# Single-residue edits to a five-helix minibinder for a bacterial GST C-terminal domain

## Starting design and its site

The target is a glutathione S-transferase C-terminal domain-containing protein from Pseudomonadota. The binder is an 84-residue, five-helix minibinder. Every structure and every outcome described here is the output of a structure prediction model; none was measured in a laboratory.

Target sequence: MAYMVAFEIHPLNNLRVLNRLGTQFDADDDAVAQWFVHWVTATFDPLEAMLAGSRETGQFCHGDAPTLADICLYSQIWNNQRFSIPIETWPTIARIFSDLDGLPGFRNAAPPNQPDAE

Starting design: SSFFEELAEEFLSALKKYSDYSEEELERAEEEFLEAFEDLLEENGGPEDEDEAIAVLVRAFIKFFSRNPGLPTNPLFFLALLAA

Here is the predicted structure of the unmutated complex.
């Protein structure tokens, strides 16, 4: 059947399809959460190994000053909280997040500290 | 162009290089990111100092990632951002 265009959607594209279905067709929130947890784990496990093993890792992802990588990591971790993913699974990432959260710019951006915290 | 425009350009370049998004999906992601960034700047009336500027930028990224929950999906994406 020509509907098998979805068959060409790879596993990463399945997450994008699930997100659209959730907004348009009210798909099961559990299914979206399970896909989200899967992909976060698949990304963060090797990222943790790289950060823990790299001599370039300092207070932050690369040395002792935050970069775009730290901004993206900080932002992703806050979105992980929507799905109750424990950050303690990744100790180096958890330490970097804690150090970033100590910076005024990052802390002020955190969802709980915004005027419209929904 | 400003510091924030340069960072946005670097981020979108990394998405193009390390994601499996189609060209159409990348264009939509770019539009969505820039819209979120502009909306936050307008709401705050522009940043007063460096810490406020950082907060606006981080809020834009948080908003973008909440709408694209599968990103980033490649750990090399994060490390490439550090190398740039």
């Amino acid at each position: 059947m020509a509907y098998m265009v979805a068959f060409e959607i790879h596993p990463l594209n399945n997450l994008r399809v699930l997100n659209r279905l959730g907004t348009q067709f009210d798909a099961d929130d559990d299914a979206v959460a399970q896909w989200f947890v899967h992909w976060v784990t698949a990304t963060f496990d090797p990222l943790e190994a790289m950060l823990a093993g790299s001599r370039e890792t300092g207070q932050f992802c690369h040395g002792d000053a935050p970069t775009l990588a730290d901004i993206c990591l900080y932002s992703q971790i806050w979105n992980n909280q929507r799905f109750s993913i424990p950050i303690e699974t990744w100790p180096t990432i958890a330490r970097i997040f804690s150090d970033l959260d100590g910076l005024p710019g990052f802390r002020n951006a955190a969802p709980p500290n915004q005027p419209d915290a929904e | 162009s400003s510091f924030f425009e340069e960072l946005a350009e670097e981020f979108l370049s990394a998405l193009k290089k390390y994601s499996d998004y189609s060209e159409e999906e990348l264009e939509r992601a770019e539009e969505e990111f820039l819209e979120a960034f502009e909306d936050l700047l307008e709401e705050n009336g522009g940043p007063e100092d460096e810490d406020e500027a950082i907060a606006v930028l981080v809020r834009a990224f948080i908003k973008f990632f909440s709408r694209n929950p599968g990103l980033p999906t490649n750990p090399l994406f994060f490390l490439a951002l550090l190398a740039a």

The modelled site is mostly helical. Its centre is greasy, with the target's Leu68, Ile71 and Cys72, and its edges are more polar, with Arg16, Gln76 and Arg82. Helix 3 of the binder supplies much of the contact: Phe61 meets Leu68, Ile71 and Cys72, Phe65 meets Cys72, Ser75 and Gln76, and Val58 and Ile54 reach toward Phe106. Helix 5 adds Phe78, Leu79, Leu81 and Leu82. The short helix 4 lies near the target's Phe36 and Thr43, and binder Glu25 forms a salt bridge with Arg16.

Each mutant below is compared with the parent, the best design at that point.

## 1. V58L

The edit lengthens a side chain in the middle of helix 3. In the parent, Val58 touches the target's Ile71, Tyr74, Phe106 and Ala109. The mutant ranks far worse, and the parent stands. The model settles on no trustworthy placement for it, so no new contacts can be read. Leucine is as greasy as valine but larger, so the likely problem is size.

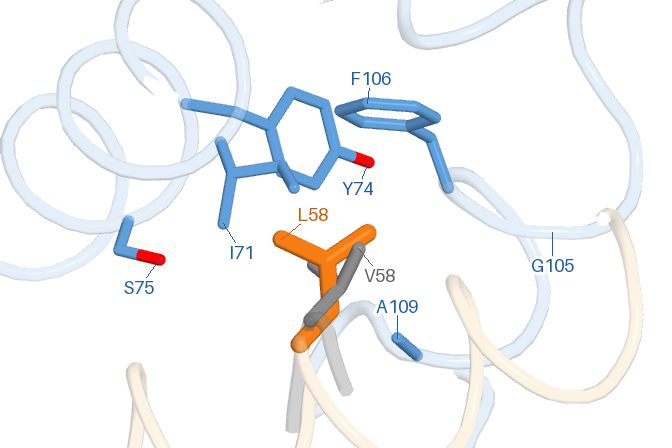
Close-up of V58L, with the old side chain in gray, the new one in orange and target residues including Ile71, Tyr74, Phe106 and Ala109 in blue. Throughout, dashed lines are the polar contacts of just the one model drawn; only those that persist from model to model count as bonds in the text.

## 2. L81F

Binder Leu81, on helix 5, rests against the target's Leu68, Ala69 and Cys72. The edit swaps it for a larger, aromatic residue. This mutant ranks worse and is set aside. Phe81 keeps all three contacts, and binder Leu57 gains one with Ile71, so the contact list does not explain the drop. The added bulk may fit less comfortably.

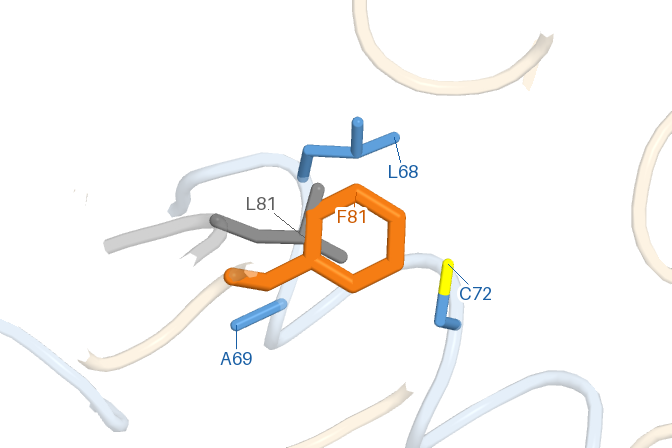
Close-up of L81F with the target's Leu68, Ala69 and Cys72.

## 3. V58A

Position 58 is edited again, this time to a smaller residue. The parent's Val58 still covers the target's Ile71, Tyr74, Phe106 and Ala109. Binding is predicted to diminish by a large margin, and valine is kept. Once more no dependable pose emerges. Alanine probably offers too little greasy surface here; since leucine also fails, the site seems to suit a side chain of valine's size.

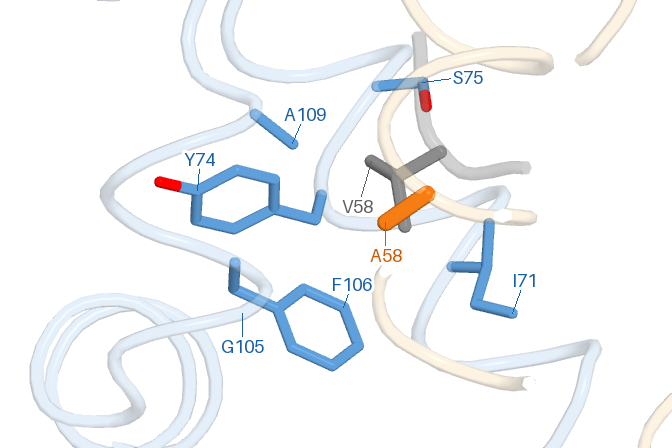
Close-up of V58A with target residues including Ile71, Tyr74, Phe106 and Ala109.

## 4. I54F

Ile54 sits one helical turn before Val58 and contacts the target's Gly105 and Phe106. The edit makes it aromatic. The mutant ranks worse than the parent, which is retained. Phe54 holds both contacts and adds Ile71, while binder Thr73 gains Val40 and binder Phe65 loses Gln76. A longer contact list has not brought a better rank, and the contacts do not say why.

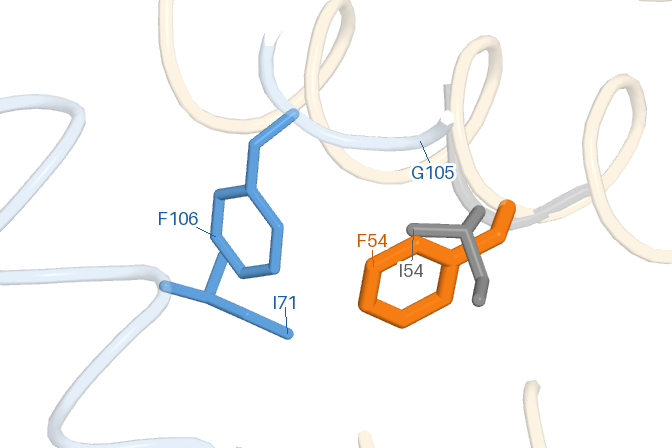
Close-up of I54F with the target's Ile71, Gly105 and Phe106.

## 5. F61A

Phe61 lies at the centre of the interface, against the target's Leu68, Ile71 and Cys72. The edit removes its ring. Binding is predicted to diminish, so Phe61 remains. Ala61 makes only slight contact with Ile71 and Ser75, and elsewhere the binder's Asp51 loses Pro104 and its Phe65 loses Gln76. The likeliest reason is the loss of a large greasy surface over a greasy patch.

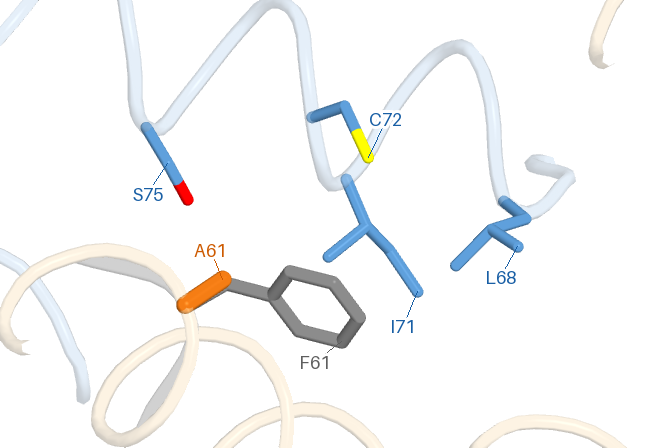
Close-up of F61A with the target's Leu68, Ile71, Cys72 and Ser75.

## 6. F61E

The same phenylalanine, with the same three target contacts, is now replaced by a negatively charged residue. This mutant also ranks worse, and the parent is unchanged. Glu61 only grazes Leu68, Ile71, Cys72 and Ser75, and several neighbouring contacts rearrange, including the loss of binder Phe65 from Cys72. A charge facing mainly greasy residues, with no basic partner in contact, is a probable cause.

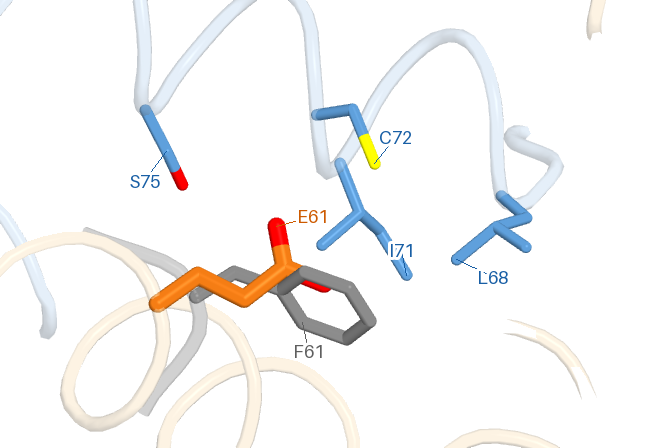
Close-up of F61E with the target's Leu68, Ile71, Cys72 and Ser75.

## 7. L71M

Leu71, on helix 4, has no steady contact with the target. The edit trades it for another greasy residue, more flexible and of similar size. The mutant ranks level with the parent, and leucine is kept. Met71 does no more than brush the target's Gln76. A conservative change at a position that contributes little contact would be expected to matter little.

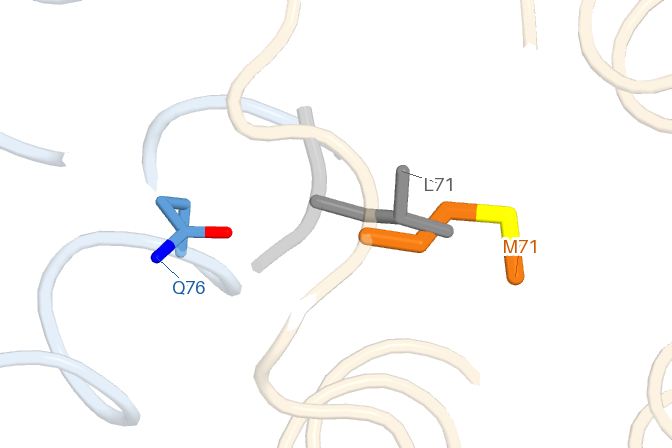
Close-up of L71M with the target's Gln76.

## 8. R59L

Arg59, beside Val58 on helix 3, lies along the target's Ala109 and Gln114. The edit takes away its positive charge. The mutant ranks worse, leaving the parent in place. Leu59 still touches both residues, but the whole pose shifts and binder Phe65 loses Gln76. Leucine cannot match arginine's polar, charged end, which may matter at this more polar edge.

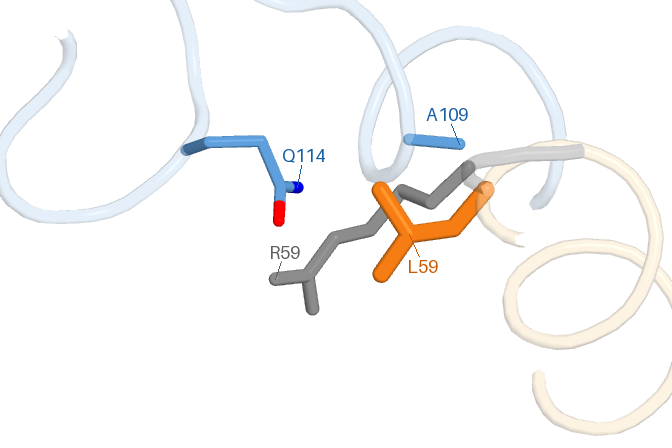
Close-up of R59L with the target's Ala109 and Gln114.

## 9. L82M

Near the end of helix 5, Leu82 contacts the target's Cys61. The edit substitutes methionine. There is no real change in rank, so the parent is kept. Met82 touches Leu51 as well as Cys61, its backbone hydrogen-bonds to His62, and binder Leu57 gains Ile71. These extra contacts bring no predicted benefit; the two side chains are probably similar enough in size and greasiness to be interchangeable here.

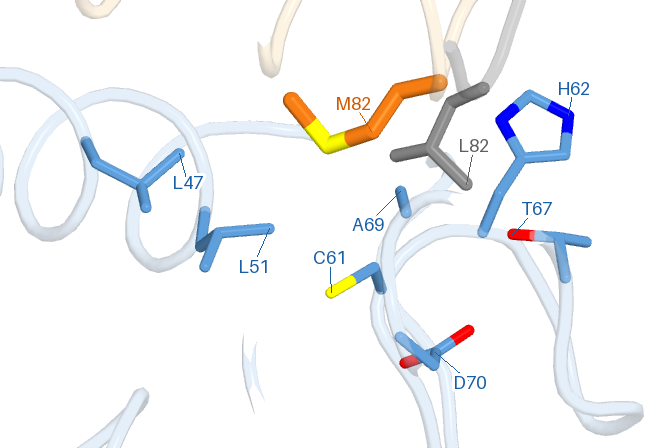
Close-up of L82M with target residues including Leu51, Cys61 and His62.

## 10. D20N

Asp20 sits in the loop between helices 1 and 2, against the target's Leu12. The edit removes its negative charge while nearly preserving its size. The mutant and the parent rank about equally, and aspartate stays. Asn20 loses Leu12 and comes only lightly near His10. In this parent Asp20 has no salt bridge to lose, which may be why neutralising it costs little.

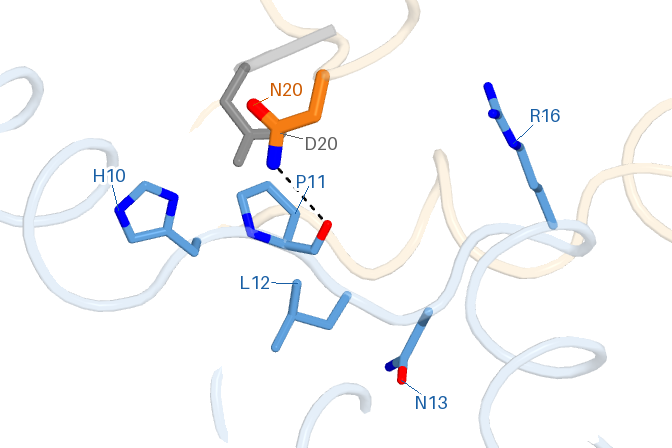
Close-up of D20N with target residues including His10, Leu12 and Arg16.

## 11. P72V

Pro72, on helix 4, touches the target's Gln76, and its backbone accepts a place in a hydrogen bond with Thr43. The edit puts a branched, greasy side chain there. The mutant ranks better and becomes the new parent. Val72 keeps both interactions and adds Phe36, Trp39 and Val40. Greater greasy contact with these residues is the likely source of the gain.

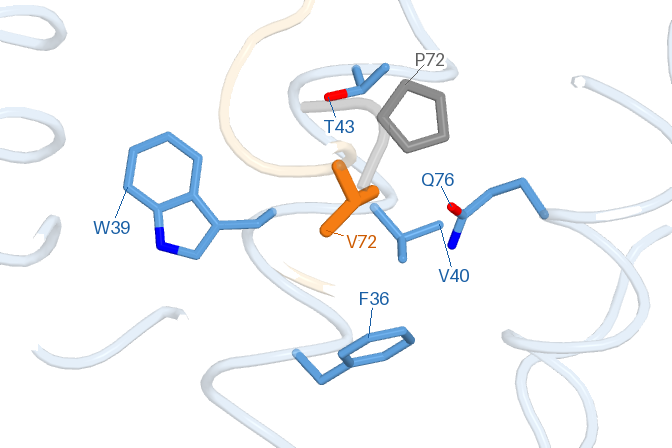
Close-up of P72V with the target's Phe36, Trp39, Val40, Thr43 and Gln76.

## 12. G70D

Gly70, two residues before the new Val72, has no side chain and no steady contact with the target. The edit introduces a negative charge. Binding is predicted to be boosted, and Asp70 is carried forward. It forms a salt bridge with the target's Arg16, although binder Phe78 loses Cys72. The pairing of opposite charges offers a simple explanation.

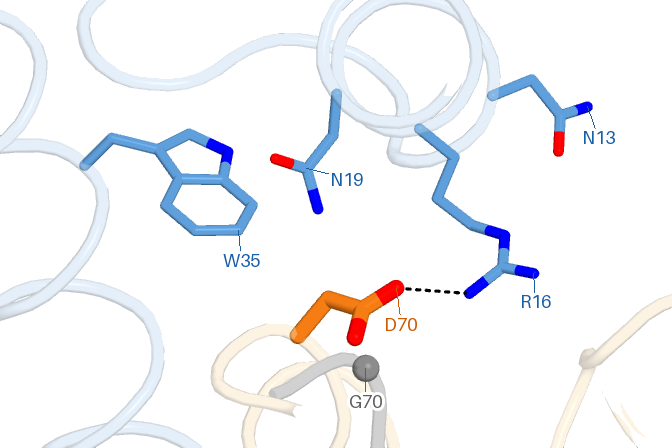
Close-up of G70D with target residues including Arg16 and Trp35.

## 13. R59L

This edit returns on the improved parent, where the side chain of Arg59 hydrogen-bonds to the backbone of the target's Asn108 and also touches Ala109. The mutant ranks far worse, and arginine is retained. No reliable pose is found, so its contacts cannot be described. Leucine cannot make that hydrogen bond, which fits the loss here and the suspected need for a polar end in the earlier background.

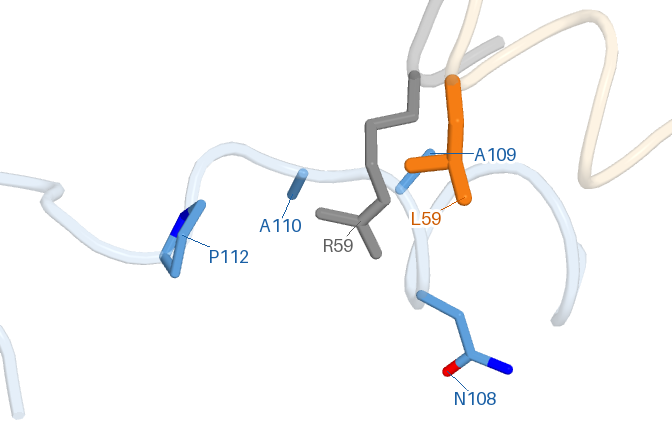
Close-up of R59L, laid onto the earlier design's pose, with target residues including Asn108 and Ala109.

## 14. T73S

Thr73, next to Val72, rests on the target's Trp35 and Trp39. The edit trims one methyl group and keeps the hydroxyl. This mutant ranks better, so Ser73 joins the parent. It touches the same two tryptophans, while binder Pro75 gains contact with Trp39. The smaller side chain may let the neighbouring residues settle closer, but the contacts give only weak support for that.

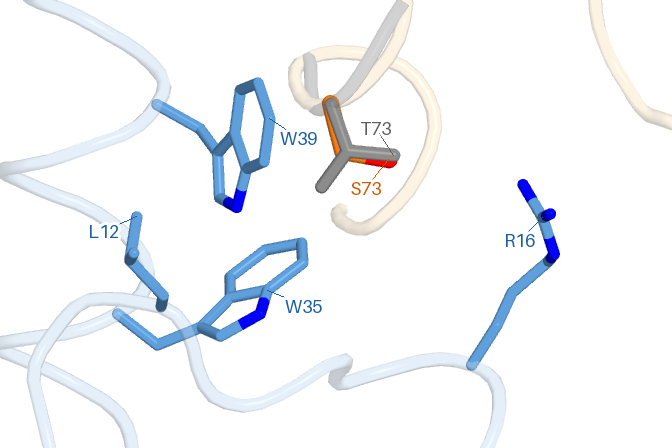
Close-up of T73S with target residues including Trp35 and Trp39.

## 15. F65E

Phe65, one turn after Phe61, covers the target's Cys72, Ser75 and Gln76, and its backbone hydrogen-bonds to Asn79. The edit exchanges the ring for a negative charge. The mutant ranks worse and is not kept. Glu65 still touches Ser75 and Gln76 and its side chain bonds to the backbone of Gln76, but Cys72 is lost. Elsewhere, binder Phe11 also loses Cys72, and Glu25 loses its salt bridge with Arg16. The new polar bond probably does not repay the lost greasy contact.

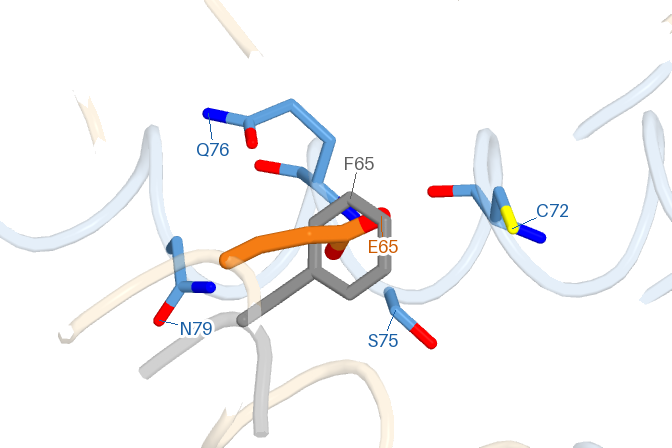
Close-up of F65E with the target's Cys72, Ser75, Gln76 and Asn79.

## 16. F65W

The same Phe65, with the same partners, is now exchanged for a larger aromatic residue. Binding is predicted to diminish sharply, and phenylalanine remains. The model offers no pose firm enough to describe. Tryptophan keeps the aromatic character, so its extra size is the probable difficulty.

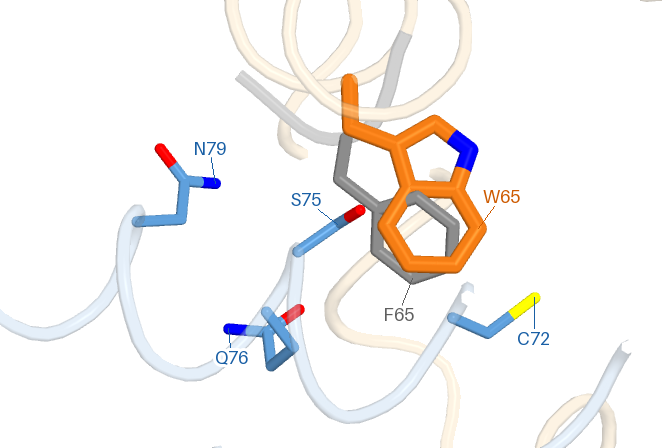
Close-up of F65W with the target's Cys72, Ser75, Gln76 and Asn79.

## 17. A83R

Ala83, near the binder's C-terminus, makes only passing contact with the target's His62. The edit adds a long, positively charged side chain. The mutant ranks worse, and alanine stays. Arg83 lies against Met50, and the backbone bond from binder Leu81 to His62 disappears. A charge resting on a greasy residue, with no acidic partner in contact, is unlikely to help.

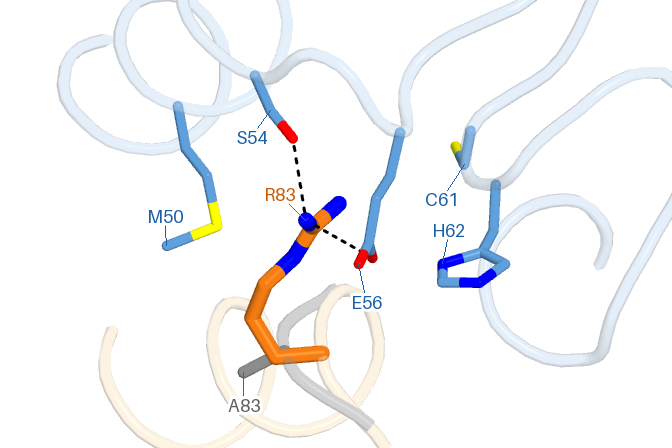
Close-up of A83R with target residues including Met50, Cys61 and His62.

## 18. F78Y

Phe78, on helix 5, contacts the target's Thr43, Leu47 and Gln76. The edit adds a hydroxyl to its ring. The mutant ranks worse, leaving the parent as it was. Tyr78 gains a hydrogen bond to Gln76 but loses Leu47. Binder Pro75 also loses Trp39, Leu79 loses Pro46, and the Leu81 backbone bond to His62 goes. The added polarity may suit this partly greasy pocket poorly.

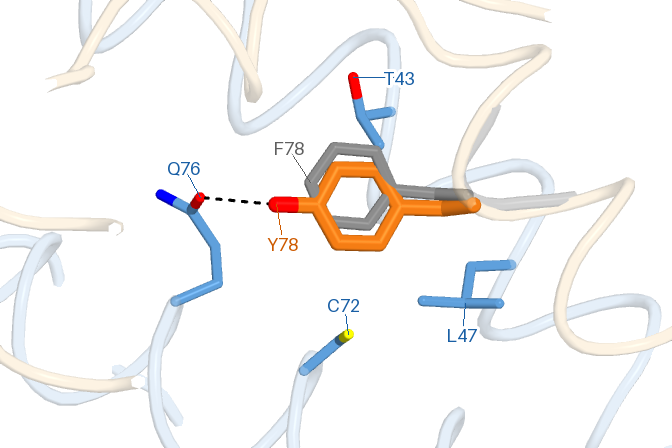
Close-up of F78Y with the target's Thr43, Leu47, Cys72 and Gln76.

## Final design

The best design carries P72V, G70D and T73S. It ranks far better than the starting design, and its interface is predicted with confidence. Asp70 now lies against the target's Leu15 and Arg16, while binder Asp20 and Glu25 form the salt bridges with Arg16.

Final design: SSFFEELAEEFLSALKKYSDYSEEELERAEEEFLEAFEDLLEENGGPEDEDEAIAVLVRAFIKFFSRNPDLVSNPLFFLALLAA

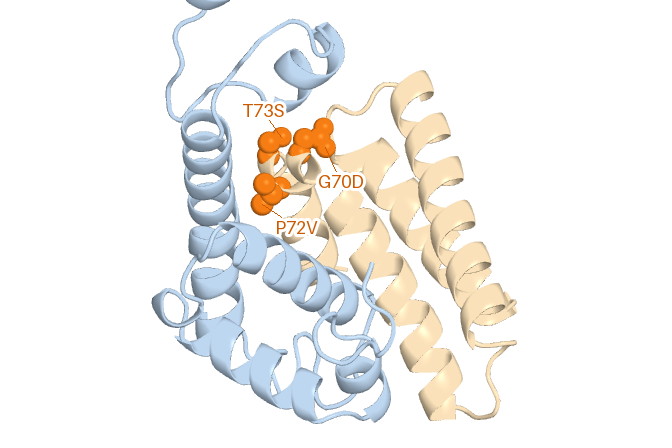
The whole final complex, with the target in pale blue, the binder in pale orange and the side chains that differ from the start as orange spheres.

## What this target wants from a binder

The predictions favor a greasy core on helix 3, closely matched in size. Position 58 wants valine, since both a larger and a smaller residue fail badly. Positions 61 and 65 want phenylalanine: glutamate ranks worse at both, alanine ranks worse at 61, and tryptophan ranks far worse at 65. Arg59 should keep its polar, charged end, as leucine fails in two backgrounds.

Helix 4 is where the gains arise. The predictions favor a branched greasy residue at 72, beside the target's Phe36, Trp39 and Val40, an acidic residue at 70 near Arg16, and a small hydroxyl residue at 73, though the reason for that last preference is unclear.

On helix 5, phenylalanine at 78 and leucine at 81 are preferred to the single alternative tried at each, while 82 accepts leucine or methionine. Position 71 also tolerates methionine, and 20 tolerated asparagine before Asp70 was present; that swap was not retried once Asp20 paired with Arg16.

What to avoid is charge without a partner over the greasy centre, extra bulk in helix 3, and the assumption that more contacts mean stronger predicted binding: I54F and L82M both gain contacts without ranking better.